# Designing a nanobody against a bacterial SUI1 domain

A protein surface crowded with charges is difficult to bind, because each charged group that is buried gives up water and needs a suitable partner in return. The site on this target, a bacterial SUI1 domain-containing protein, posed that problem: its strands and loops mixed arginines and lysines with glutamates and a few nonpolar side chains. All structures and changes in binding described here were computed, not measured.

Target sequence: MSEIFFSTDPRFCSHCKHIPCICNRLGAPKKQTEPVRVRFAKNAKGSGMTLVERLPLHPEGKEELLKKLKKSLGCGGTVKEGRLEIQGEKKQQTAALLEKEGYKVRVL

Starting nanobody: QVQLQESGGGLVQAGGSLRLSCAASGRIDSDWEIGWFRKAPGKEREFVAAIELKYGYEYYADSVKGRFAFSRDNAKNTVYLQMNSLKPEDTAVYYCVAADYEDFDYDYLYDNSYWGQGTQVTVSS

Residues are numbered sequentially along each chain, not by an antibody scheme. Every edit was to the binder, and each variant was compared with the parent sequence, meaning the best design up to that point.

1. The first variant combined Y to E at position 55 and Y to D at 59 in CDR2 with Y to E at 101 and Y to L at 110 in CDR3. Y55 had contacted target K80 and E81, while Y59 had covered target R39, F40, A41 and L51 and hydrogen-bonded to R39. Y101 had grazed target R37, and Y110 had no lasting partner. The variant was far inferior by the score and was discarded. It could not be placed reliably on the target, perhaps because charges had replaced aromatic contact surfaces, though no single edit could be blamed.

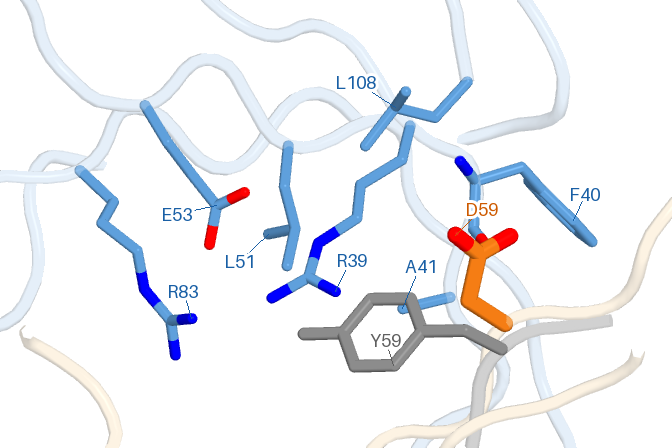
Y to D at position 59, laid onto the parent's pose near target R39, F40, A41 and L51, with the old side chain gray, the new one orange and target residues blue. The close-ups each come from a single predicted structure, whose polar contacts are dashed; the description keeps to bonds found in a majority of the models.

2. D to Y at position 103 changed a CDR3 residue with no regular target contact. Predicted affinity was essentially unchanged, and the parent sequence stayed. The tyrosine only brushed target R54, apparently too lightly to matter, and binder K65 lost its contact with target F40.

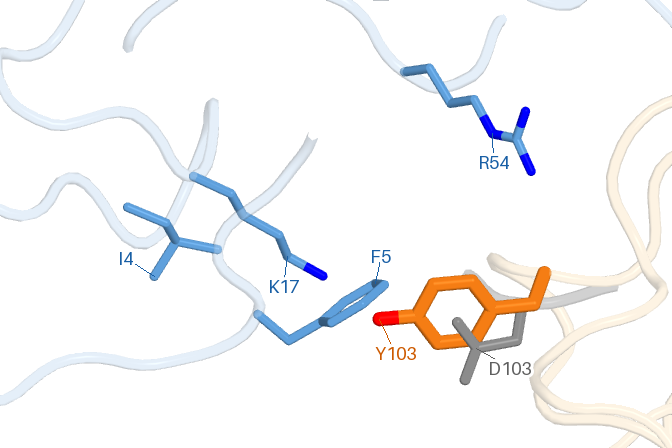
D to Y at position 103, with target I4, F5, K17 and R54.

3. Y to S at position 57 removed a CDR2 ring that lay against target A41, N43, M49, L51 and E85, with hydrogen bonds to K80 and E85. This was expected to hurt greatly and was rejected. No dependable pose emerged. Serine kept a hydroxyl, but was probably too short to cover the nonpolar patch or reach its polar rim.

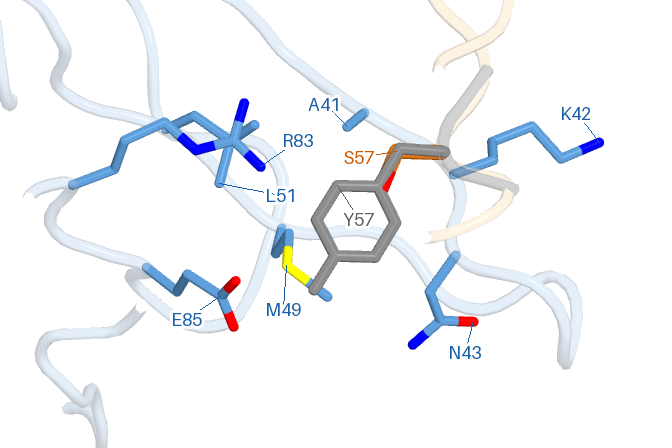
Y to S at position 57, laid onto the parent's pose near target A41, N43, M49, L51 and E85.

4. D to N at position 107 neutralized a CDR3 residue that formed a salt bridge with target R106. The variant performed about equally in silico and was not adopted. Asparagine retained only a glancing contact with that arginine, suggesting that the bridge had been worth little, as is common for ion pairs exposed to water.

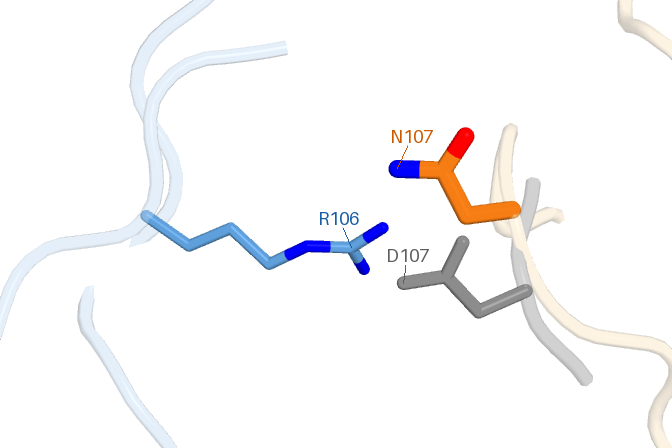
D to N at position 107 beside target R106, with the old binder laid onto the new pose.

5. Y to S at position 57 was joined by F to I at 104, D to H at 105 and Y to S at 106. Beyond the Y57 contacts, the backbone of F104 had hydrogen-bonded to target R37, D105 had paired with target R106, and Y106 had rested on target L108. The set severely underperformed in silico and was dropped. Its pose was uncertain, and since serine at 57 alone had done the same, little could be learned about the CDR3 edits.

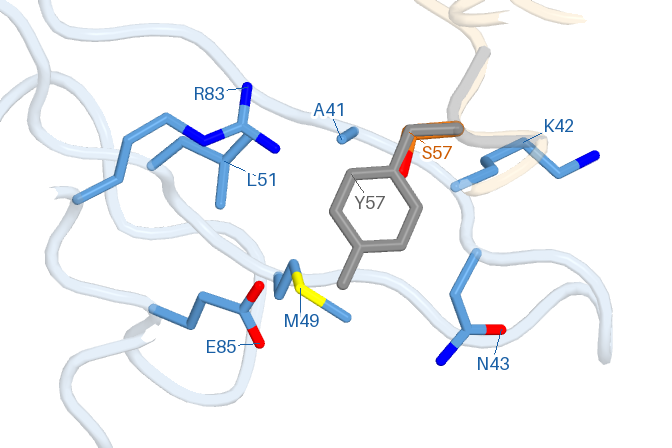
Y to S at position 57 in the combined variant, laid onto the parent's pose near target A41, M49, L51 and E85.

6. Y to L at position 55 replaced the CDR2 tyrosine that leaned on target K80 and E81 and hydrogen-bonded to E81. The edit was expected to enhance affinity greatly, and this variant became the parent sequence. Leucine kept the K80 contact without the hydrogen bond, while binder Y101 gained a backbone hydrogen bond to target R37. Leucine may have fitted the lysine's hydrocarbon stem better than the ring did, letting the neighboring loop settle.

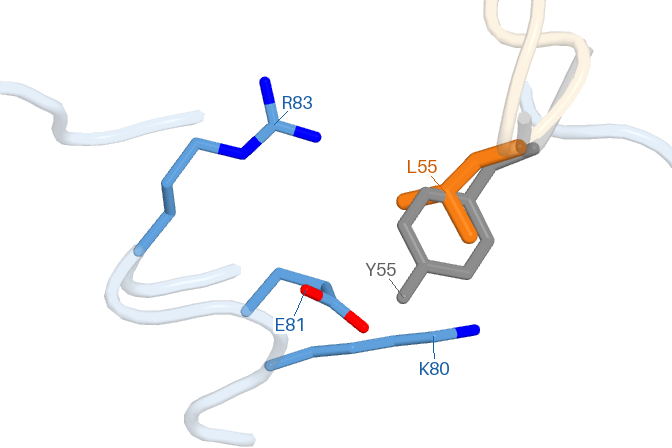
Y to L at position 55, with target K80, E81 and R83.

7. The next edits were K to V at position 54, L to V at 55, Y to F at 101 and F to L at 104. K54 had formed a salt bridge with target E81, and L55 had contacted target K80. Y101 lay against target R83, and both it and F104 had backbone hydrogen bonds to target R37. The variant was markedly inferior by the score and was set aside. V54 and F101 lost hold of the target, V55 only skimmed target A44 and R83, and L104 merely grazed R37. These combined losses probably outweighed a new contact between binder Y57 and target R83.

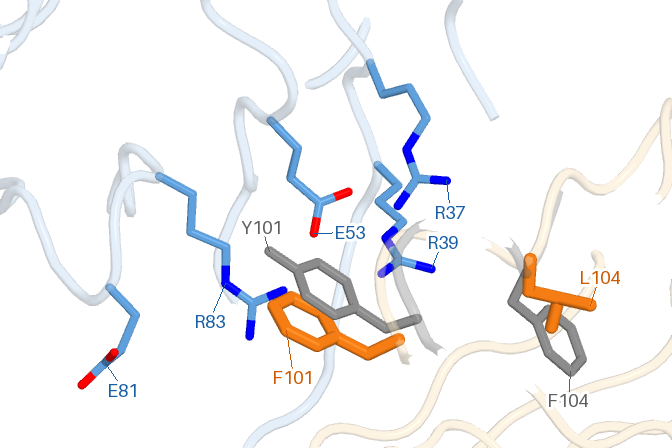
Y to F at position 101 and F to L at 104, with target R37, R39, E53, E81 and R83.

8. W to Y at position 32 altered a CDR1 residue that did not engage the target. The score hardly moved, so the parent sequence was retained. Tyrosine found no partner either, which likely explained the indifference.

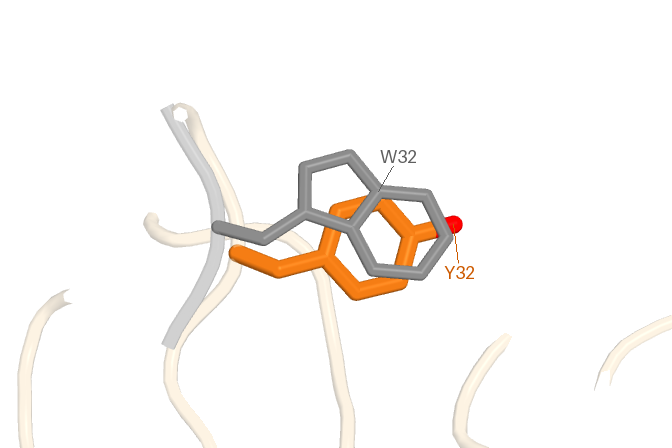
W to Y at position 32, with no target residue near enough to draw.

9. CDR3 received Y to R at position 101, Y to E at 106, D to I at 107 and S to A at 113. Y101 had contacted target R37 and R83, Y106 target L108, and D107 target R106, while S113 had no partner. The variant outperformed the parent sequence in silico, and all four edits were carried forward. R101 kept the earlier contacts and added a salt bridge and a hydrogen bond to target E81, the latter to its backbone, despite approaching the like charge of R83. Binder E106 took over the salt bridge to target R106, I107 lay against that arginine, and A113 remained free. The new charge pairs plausibly helped, but no edit was isolated.

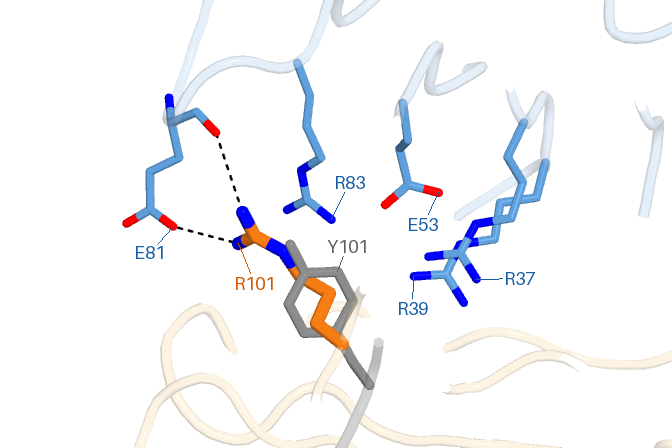
Y to R at position 101, with target R37, R39, E53, E81 and R83.

10. E to N at position 58 changed a CDR2 residue whose backbone hydrogen-bonded to that of target K42. It was expected to reduce affinity and was not kept. The hydrogen bond survived, so the contacts did not explain the decline. A negative charge near the lysine may have been useful at longer range.

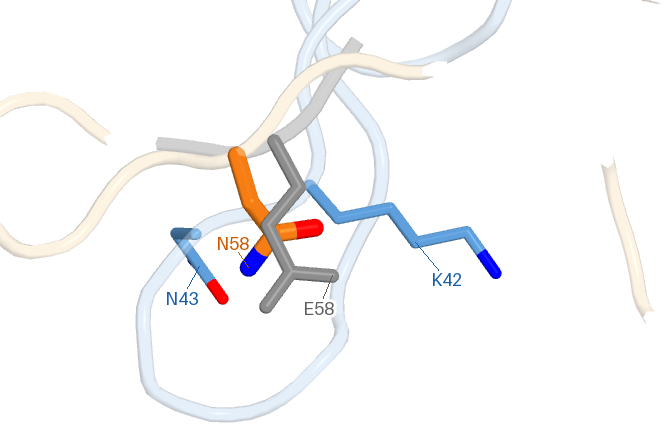
E to N at position 58, with target K42 and N43.

11. This variant carried L to I at position 55, E to G at 58, Y to E at 59 and Y to N at 108. L55 had touched target K80 and E81, and E58 the backbone of target K42. Y59 had covered target R39 through A41 and L51, hydrogen-bonding to R39 and R83, while Y108 in CDR3 had contacted target E34 and R54. The edits were expected to hurt badly and were discarded. No convincing pose was found. Losing two contacting rings while adding a flexible glycine may have unsettled the interface.

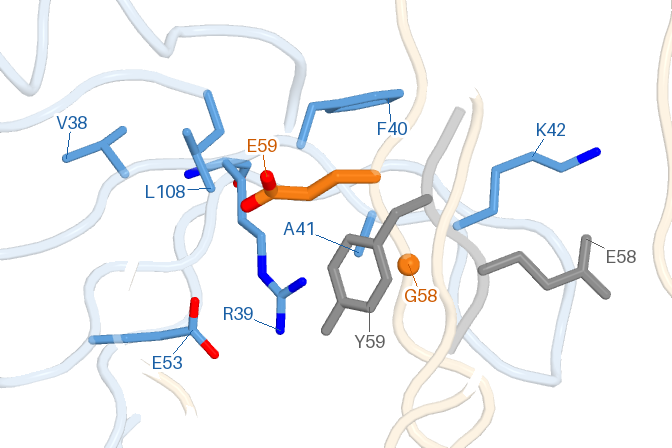
Y to E at position 59 and E to G at 58, laid onto the parent's pose near target R39, F40, A41 and K42.

12. D to S at position 29, L to Y at 55, D to Y at 103 and Y to D at 108 were made together. Neither aspartate had a regular partner, L55 lay against target K80 and E81, and Y108 lay against target E34 and R54, hydrogen-bonding to E34. By the score the variant was much inferior, and the parent sequence stood. Y55 recovered its hydrogen bond to E81 and Y103 brushed R54, but S29 and D108 held nothing. Reversing the leucine edit and losing the Y108 contacts were both plausible causes.

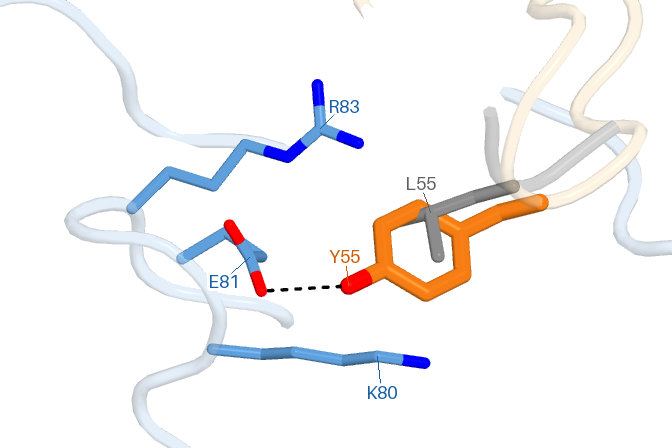
L to Y at position 55, with target K80, E81 and R83.

13. Y to M at position 57 and E to W at 58 accompanied E to Q at 106 and Y to Q at 108. Y57 had covered the patch around target M49 and L51, E58 had bonded to target K42, E106 had paired with target R106, and Y108 had contacted target E34 and R54. A large reduction in affinity was expected, and the variant was rejected. Its placement was unreliable. Methionine lacked tyrosine's ring and hydroxyl, although the other edits could also have contributed.

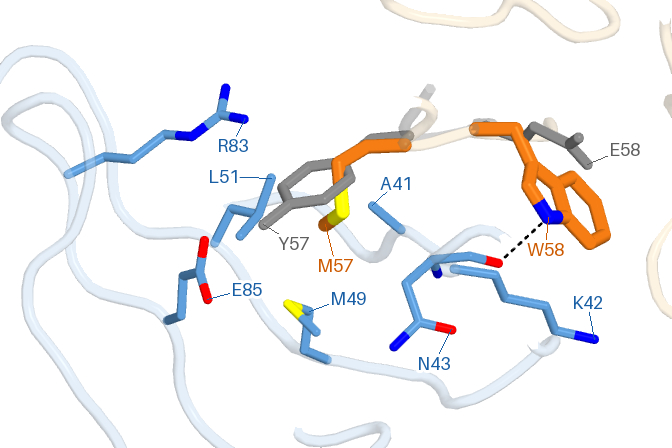
Y to M at position 57 and E to W at 58, laid onto the parent's pose near target K42, M49, L51 and E85.

14. Another variant introduced L to Y at position 55, R to Y at 101, E to Y at 106 and I to E at 107. L55 had contacted target K80 and E81, R101 target R37, E81 and R83, and both E106 and I107 target R106. It underperformed heavily in silico and was dropped. Y55 again hydrogen-bonded to target E81, Y106 returned to target L108, and E107 paired with target R106, but Y101 made only faint contacts. The likely explanation was that earlier gains had been undone together.

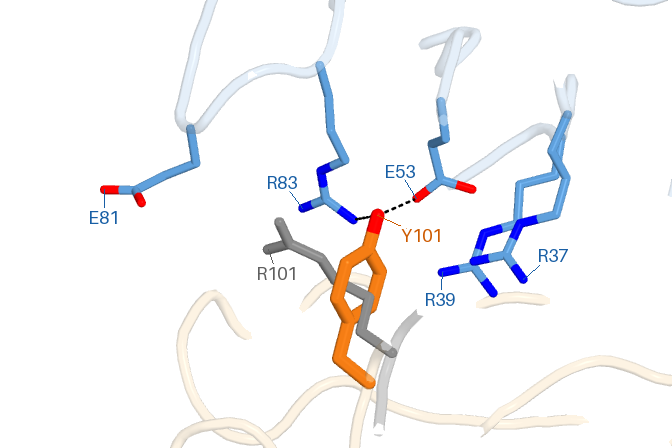
R to Y at position 101, with target R37, R39, E53, E81 and R83.

15. D to N at position 31 removed a CDR1 negative charge near target E81. No appreciable change in affinity was expected, and the parent sequence remained. Asparagine made no lasting contact, and the repulsion it relieved had presumably been weak.

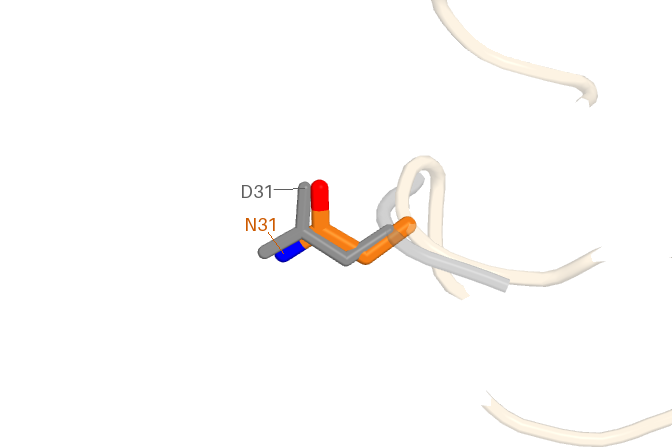
D to N at position 31, with no target residue near enough to draw.

16. Y to D at position 110 replaced a CDR3 residue without a steady partner on the target. The variant was superior by the score and became the parent sequence. The contacts offered no explanation, since aspartate also had no partner and binder D105 lost a contact with target L108. A change in loop shape or a distant attraction to the target's arginines was possible.

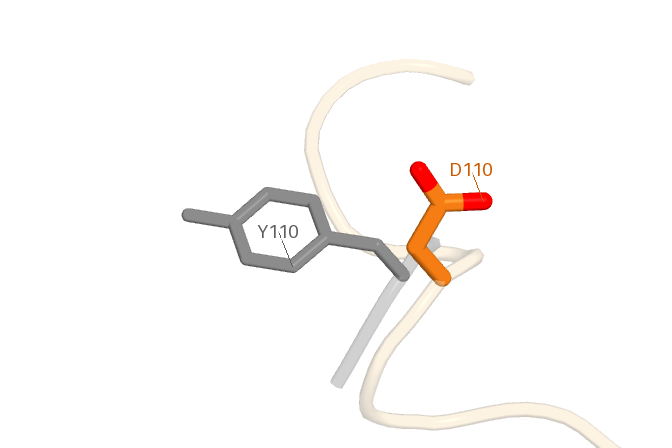
Y to D at position 110, with no target residue near enough to draw.

17. Y to D at position 57 exchanged the ring that covered target A41, N43, M49 and L51 and hydrogen-bonded to target E85. This was expected to hurt severely and was not retained. As with serine, no trustworthy pose resulted. Aspartate probably left the patch uncovered and brought an unwelcome charge toward E85.

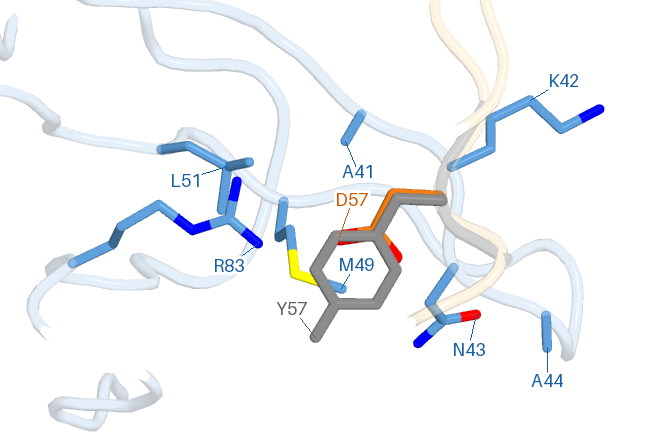
Y to D at position 57, laid onto the parent's pose near target A41, N43, M49 and L51.

The best design was variant 16, which carried L55, R101, E106, I107, D110 and A113. It was far superior to the starting nanobody by the score, and its interface was predicted with confidence.

Final sequence: QVQLQESGGGLVQAGGSLRLSCAASGRIDSDWEIGWFRKAPGKEREFVAAIELKLGYEYYADSVKGRFAFSRDNAKNTVYLQMNSLKPEDTAVYYCVAADREDFDEIYLDDNAYWGQGTQVTVSS

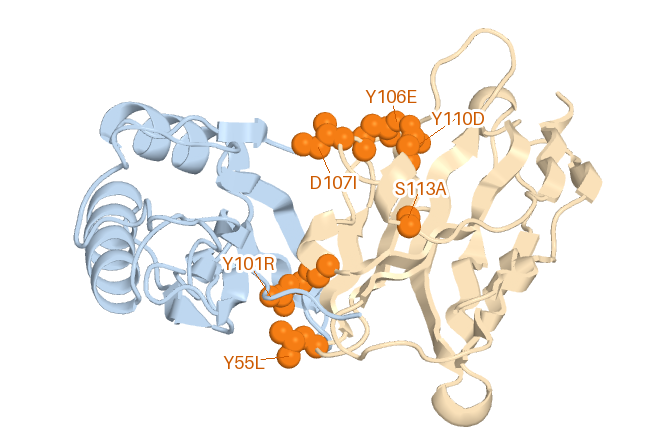
The final complex, with the target pale blue, the binder pale orange and side chains that differ from the start as orange spheres.

For this target, the predictions favor an aromatic CDR2 core surrounded by well-placed charges. Binder position 57 calls for tyrosine, covering target A41, M49 and L51 and reaching E85. Leucine is preferred to tyrosine at 55, beside target K80, and glutamate to asparagine at 58, beside target K42. Y59 over target R39 and L51, and Y108 against target E34 and R54, appear worth keeping, although they were changed only in groups. The same caution applies to K54 and R101, which pair with target E81. In the final model, binder E33, E52, E102 and D105 meet the target's arginines, and the backbones at 101 and 104 hold target R37. Aspartate is also favored at 110, for unclear reasons.

The predictions argue most strongly against small polar or acidic residues at 57. They also discourage trading contacting rings for acids merely because the site is rich in positive charge, or assuming that every salt bridge and hydrogen bond must be preserved.